Substitutions in a minibinder against ribonuclease VapC

The starting design is a helical minibinder of 81 residues that lays its second and third helices across a mostly helical face of ribonuclease VapC from Nitratireductor sp. All structures and binding effects described here are computed by a structure prediction model, with none measured in a laboratory.

Target sequence: MTAKYMLDTNVVSAIVSRRSEKLLEKVTATPPGQFCVSAITAGEIEFGLALRPEATRLRHAVSLFMAEVNILPWNGEVALSYGRLRARLVKAGLGLGSIDMLIAAHSLHEGRILVTNDKAFFAIPGFAVEDWNA

Starting binder sequence: NKIIKYFEKIKKKASPDNSYLIGTADIFLKQYEKLKKEFAKLSKEKAEKERKKMDDRMDNLLDRVEKYIKEDREELEKRRQ

Folding the sequences together gives this model.
Amino acid sequence: MTAKYMLDTNVVSAIVSRRSEKLLEKVTATPPGQFCVSAITAGEIEFGLALRPEATRLRHAVSLFMAEVNILPWNGEVALSYGRLRARLVKAGLGLGSIDMLIAAHSLHEGRILVTNDKAFFAIPGFAVEDWNA
Amino acid sequence: NKIIKYFEKIKKKASPDNSYLIGTADIFLKQYEKLKKEFAKLSKEKAEKERKKMDDRMDNLLDRVEKYIKEDREELEKRRQ
């Protein structure tokens, strides 16, 4: 098993921008190779950078970070897991944003722990999720 | 530590505005150094092999940091013109 933790977009941003001392301490203490991100998250990060082309220093820091983590492909097998998760949440009366649903399905499919501070993920029964700001 | 001394040289080349880049590099260097200390539990041959792999990753990380510092300086020089 390679990477144990999948990071969402906000967590990656918080690490690079050094917004949380608790998060930074836990990330620094984690062995190398334990972080991955969904290709969906990589796309969201690039979207944010593309909206601010003048922020070249931020792009440099984010690019350094992303080179050190595993970017996992969102493929046809993940899509099947996504369909099942979406149906499960509909039957349970639970809502999750479209991008968040793609990321949750990816983390579940790959057997990873999603690291996020978005409370919506914590409402999913049996979902492996942690808040490293807490 | 040769790699840590090199990182200190890189930090001197960086401006205060490169703090996110330097901070991000520091996180990963600390992770790699901590893992290298755990290799003492391995046989001498295996420990040398694993240390070299981590040194190579740290070298690649620092090469990227230097590249980004250079790109930042080049952009600043363009704006002065």

Binder residues L21, T24, F28, L61, V65 and Y68 cover a hydrophobic patch around target L64 and F65. On one side, binder D72 forms a salt bridge with target R57; on the other, binder Q31, Y32 and L35 meet target P32. Below, residues belong to the binder unless marked as the target's. Each round modifies the incumbent, the best design so far.

What do L21F and F28L, both in helix 2, do?

Prediction: The modelled interaction gets much weaker. F21 keeps leucine's contacts with target H60, A61 and L64, while L28 still meets target F65 and E68 and adds target L64. Nearby, L61 and R64 lose some packing, suggesting that shape matters here as well as hydrophobicity.

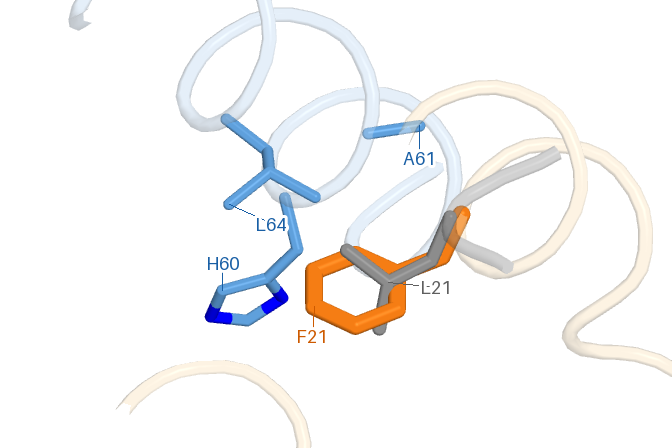
L21F beside target H60, A61 and L64, with the old side chain gray, the new one orange and target residues blue. Dashes in these pictures mark polar contacts in a single prediction; the text counts only contacts that most of the models share.

How do S19N and G23K in helix 2 fare?

Prediction: They are predicted to impair binding severely, and no reliable pose emerges. In the incumbent, S19 grazes target R18 and the G23 backbone hydrogen-bonds to it. There may be too little room for lysine.

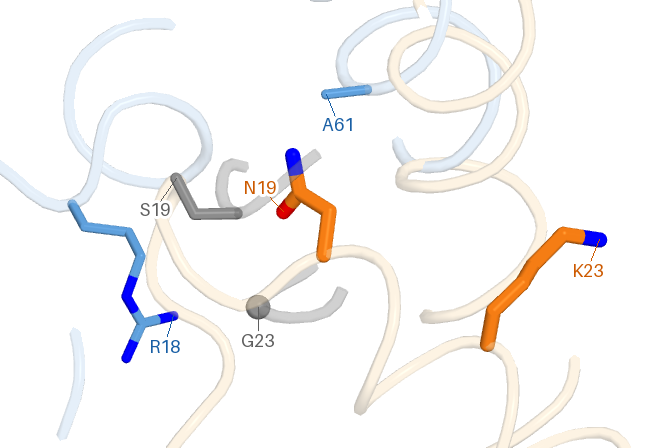
G23K and S19N, overlaid on the incumbent's pose, near target R18 and A61.

What if L21F is paired with K30Q?

Prediction: Predicted affinity is far lower. The binder cannot be placed with confidence, so the fate of position 21's packing and of K30's contact with target T28 is unknown. Both rounds with L21F cast suspicion on the ring, but neither isolates it.

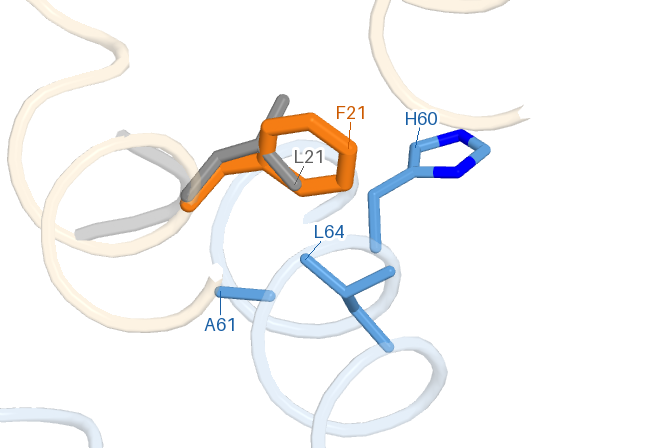
L21F with target H60, A61 and L64.

What follows from Q31N in helix 2 and D72Y in helix 3?

Prediction: The pair is predicted to destabilize the complex greatly, leaving its geometry uncertain. Q31 hydrogen-bonds to the backbone of target V27 and T30, which the shorter asparagine may not reach. Tyrosine cannot reproduce D72's salt bridge with target R57.

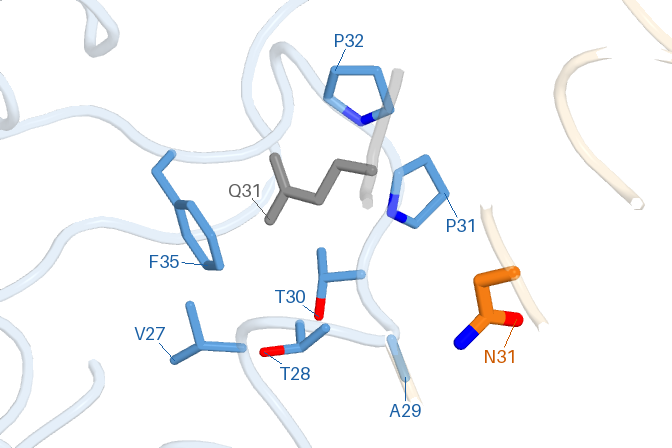
Q31N, overlaid on the incumbent's pose, near target V27, T28, T30 and P32.

What about S15D, in the loop before helix 2, with Q31M?

Prediction: The modelled interaction gets stronger, and both substitutions are carried forward. S15 has no stable partner, whereas D15 forms a salt bridge with target R57. M31 gives up glutamine's hydrogen bonds but stays against target T28 and P32 and reaches target F35, a suitable neighbor for a flexible nonpolar chain. Either change could supply the gain.

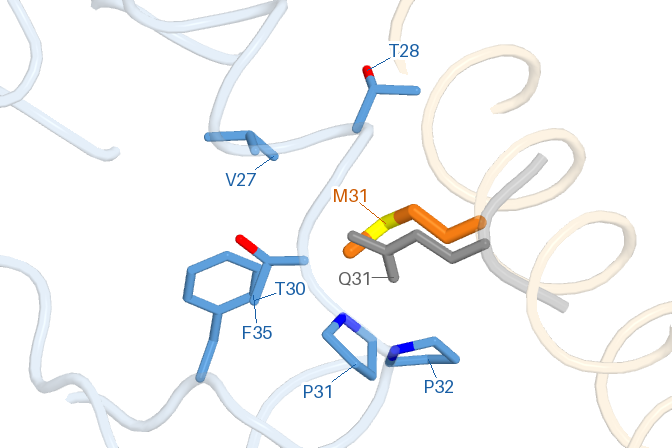
Q31M among target T28, P32 and F35.

How does the binder respond to K30L and M31S?

Prediction: Predicted affinity falls sharply, with no dependable pose. Serine is probably too small and polar to replace methionine against target T28, P32 and F35. Leucine also alters a contact with target T28, so the blame cannot be divided.

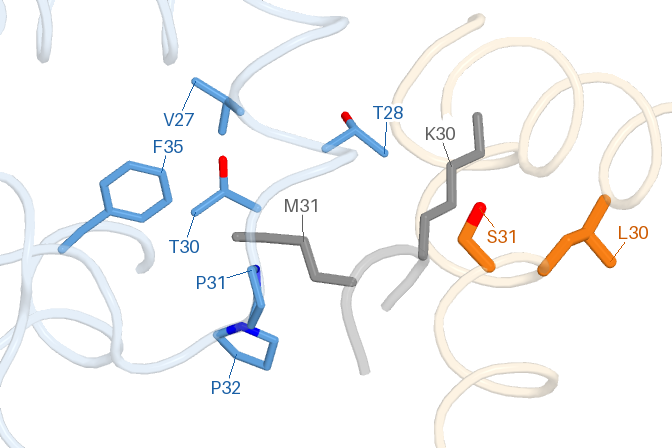
M31S and K30L, overlaid on the incumbent's pose, near target T28, P32 and F35.

What happens with Y20F in helix 2 and D72G?

Prediction: They are predicted to impair binding greatly. Without its hydroxyl, ring 20 keeps target S17 but exchanges target L58 for V16. G72 offers target R57 a backbone hydrogen bond in place of a salt bridge, and D15 and N18 stop packing against that arginine. Glycine may also loosen helix 3.

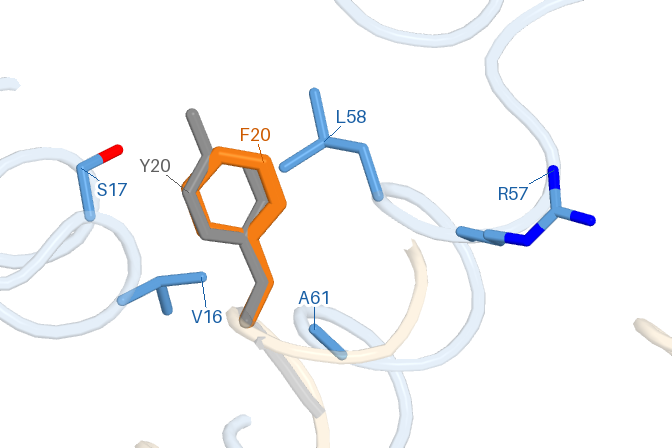
Y20F beside target V16, S17 and L58.

What comes of E38R in helix 2 and L42M in the following loop?

Prediction: The pair is predicted to stabilize the complex and joins the incumbent. Unlike E38, R38 rests against target P31, while neither residue at 42 holds a target contact. Elsewhere, D17 gains a backbone hydrogen bond to target R57. Arginine's reach plausibly extends the interface, though its effect is not isolated.

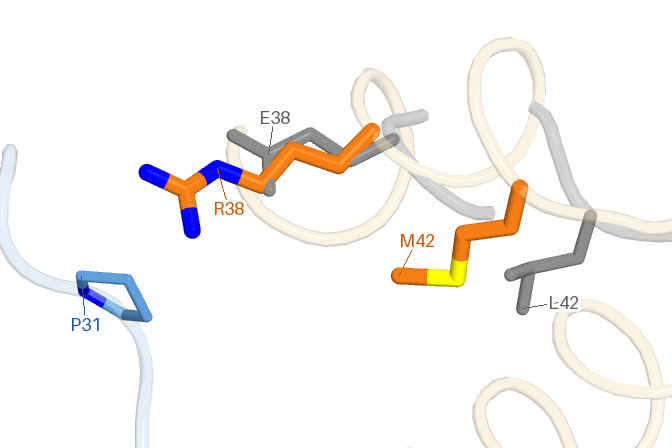
E38R and L42M, shown with target P31.

What is the effect of S19N with Y20W?

Prediction: Predicted affinity is lower. Position 19 stays off the target, while W20 retains tyrosine's contacts with target S17 and L58 and adds target V16. These contacts do not explain the decline.

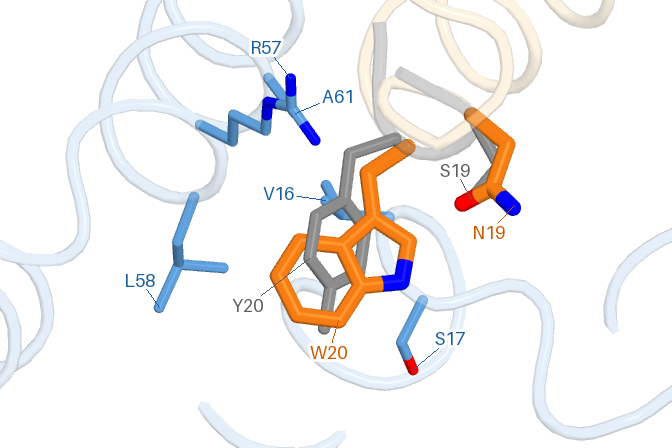
Y20W and S19N near target V16, S17 and L58.

How does F28Q fare alongside M58Y in helix 3?

Prediction: The modelled interaction becomes far weaker. Q28 hydrogen-bonds to the backbone of target L64 but loses phenylalanine's contact with target F65. Y58 newly touches target E68, yet L61, R64 and V65 all come away from target L64. The new contacts apparently cannot offset the disturbed hydrophobic center.

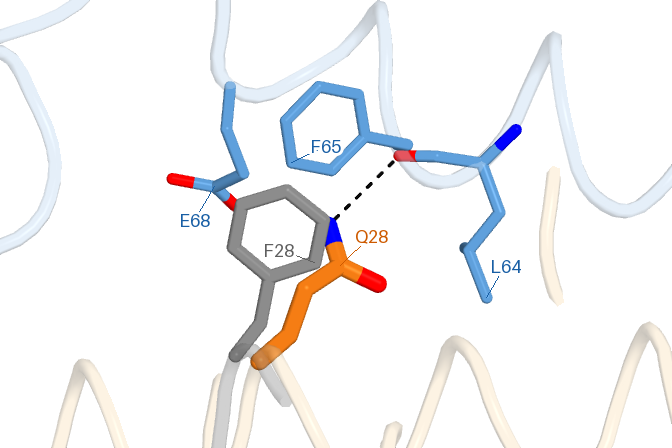
F28Q with target L64, F65 and E68.

What do R38L and, near the end of helix 3, R79N do?

Prediction: Predicted affinity is about unchanged, and the incumbent stays. L38 loses the contact with target P31, position 79 remains unengaged, and the binder's own R57 gains a hydrogen bond to the backbone of target E68. The contact made by R38 thus seems dispensable.

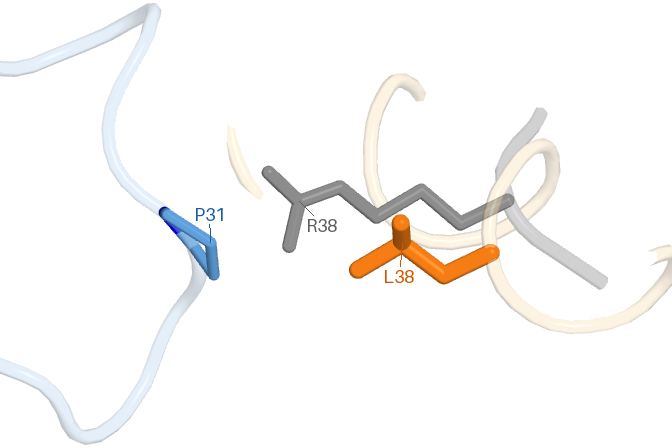
R38L and target P31.

What if helix 2 carries L21S and G23Y?

Prediction: These are predicted to destabilize the complex severely, and no trustworthy placement is found. Serine would remove leucine's hydrophobic cover from target L64, while tyrosine adds bulk where glycine skims target R18. Either could be responsible.

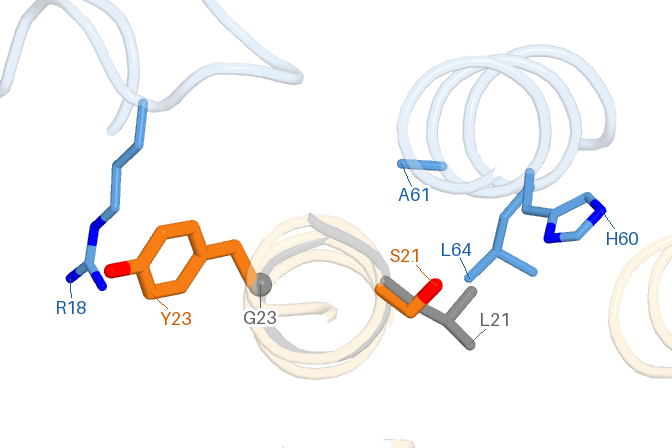
L21S and G23Y with target R18, H60, A61 and L64.

What results from A25L in helix 2 with R79K?

Prediction: The modelled interaction is about as strong as before, so neither is kept. A25 only brushes target L64, and neither new side chain holds a target contact. Gains elsewhere, such as I27 against target I15, may balance losses such as T24 against target F65.

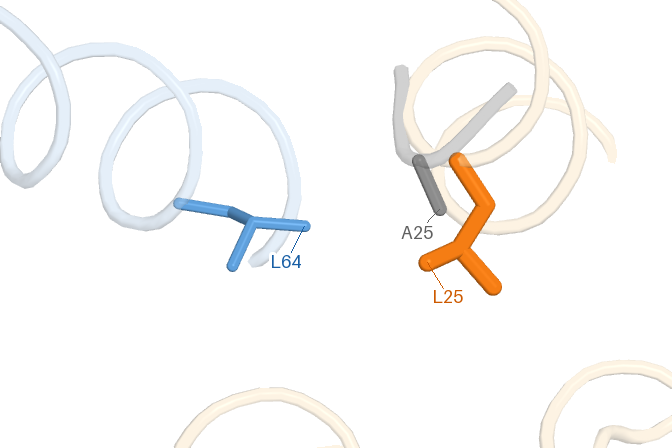
A25L and target L64.

How about I27V in helix 2 with L61A in helix 3?

Prediction: Predicted affinity is much lower. Position 27 shifts from target L24 to target T28, and A61 scarcely reaches target L64, which leucine presses against. Both side chains shrink, probably leaving gaps in the interface.

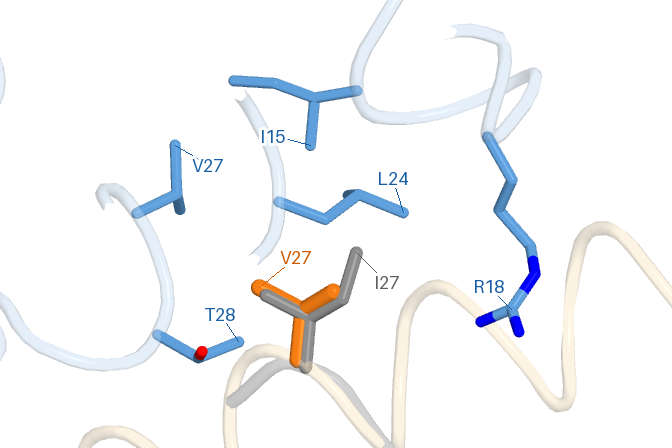
I27V among target I15, L24 and T28.

What do D17R, in the loop before helix 2, and D72Q bring?

Prediction: They are predicted to impair binding heavily, with the pose left unresolved. Both original aspartates engage target R57, through a backbone hydrogen bond and a salt bridge respectively. Removing their negative charges and adding a positive one likely makes this region inhospitable to that arginine.

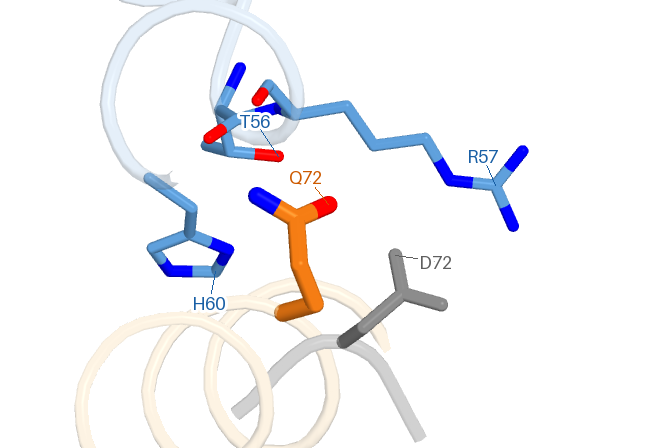
D72Q, overlaid on the incumbent's pose, near target T56, R57 and H60.

What happens when D15V accompanies E71Q in helix 3?

Prediction: The modelled interaction weakens greatly. Q71 preserves glutamate's hydrogen bond to target H60. V15, however, loses the salt bridge to target R57, and D17's backbone bond to it also disappears. This points toward D15V without proving it.

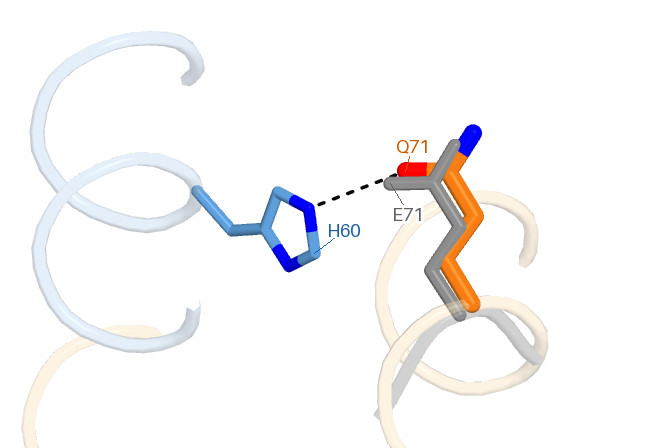
E71Q beside target H60.

How do F28Y and D72F fare together?

Prediction: They are predicted to destabilize the complex greatly, and no clear arrangement emerges. Tyrosine adds a hydroxyl to a ring lying against target F65 and E68, where it may fit poorly. Phenylalanine at 72 removes a charged partner of target R57.

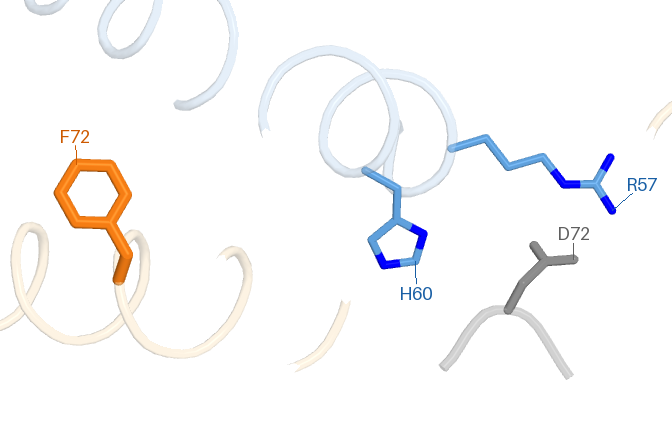
D72F, overlaid on the incumbent's pose, near target R57 and H60.

The best design overall carries S15D, Q31M, E38R and L42M. Its predicted affinity is far higher than the starting design's, and its interface is modelled with confidence.

Final binder sequence: NKIIKYFEKIKKKADPDNSYLIGTADIFLKMYEKLKKRFAKMSKEKAEKERKKMDDRMDNLLDRVEKYIKEDREELEKRRQ

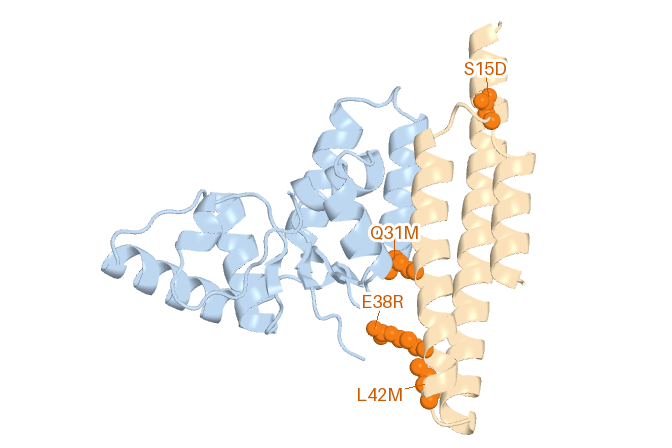
The final complex, with the target pale blue, the binder pale orange and side chains that differ from the start as orange spheres.

What does this target want from a binder?

The predictions favor a closely fitted, largely hydrophobic center over target L64 and F65, built from L21, T24, F28, L61, V65 and Y68, with I27 against target L24 and Y20 against target S17 and L58. They favor acidic side chains at 15 and 72 around target R57, and a long nonpolar one at 31 reaching target P32 and F35. Positions 25, 38 and 79 appear tolerant of the changes tried.

They disfavor designs that remove either acid, put bulk at G23, shrink I27 and L61, or change the shape or polarity of L21 and F28. Because the substitutions come in pairs, each preference at a single position remains an inference.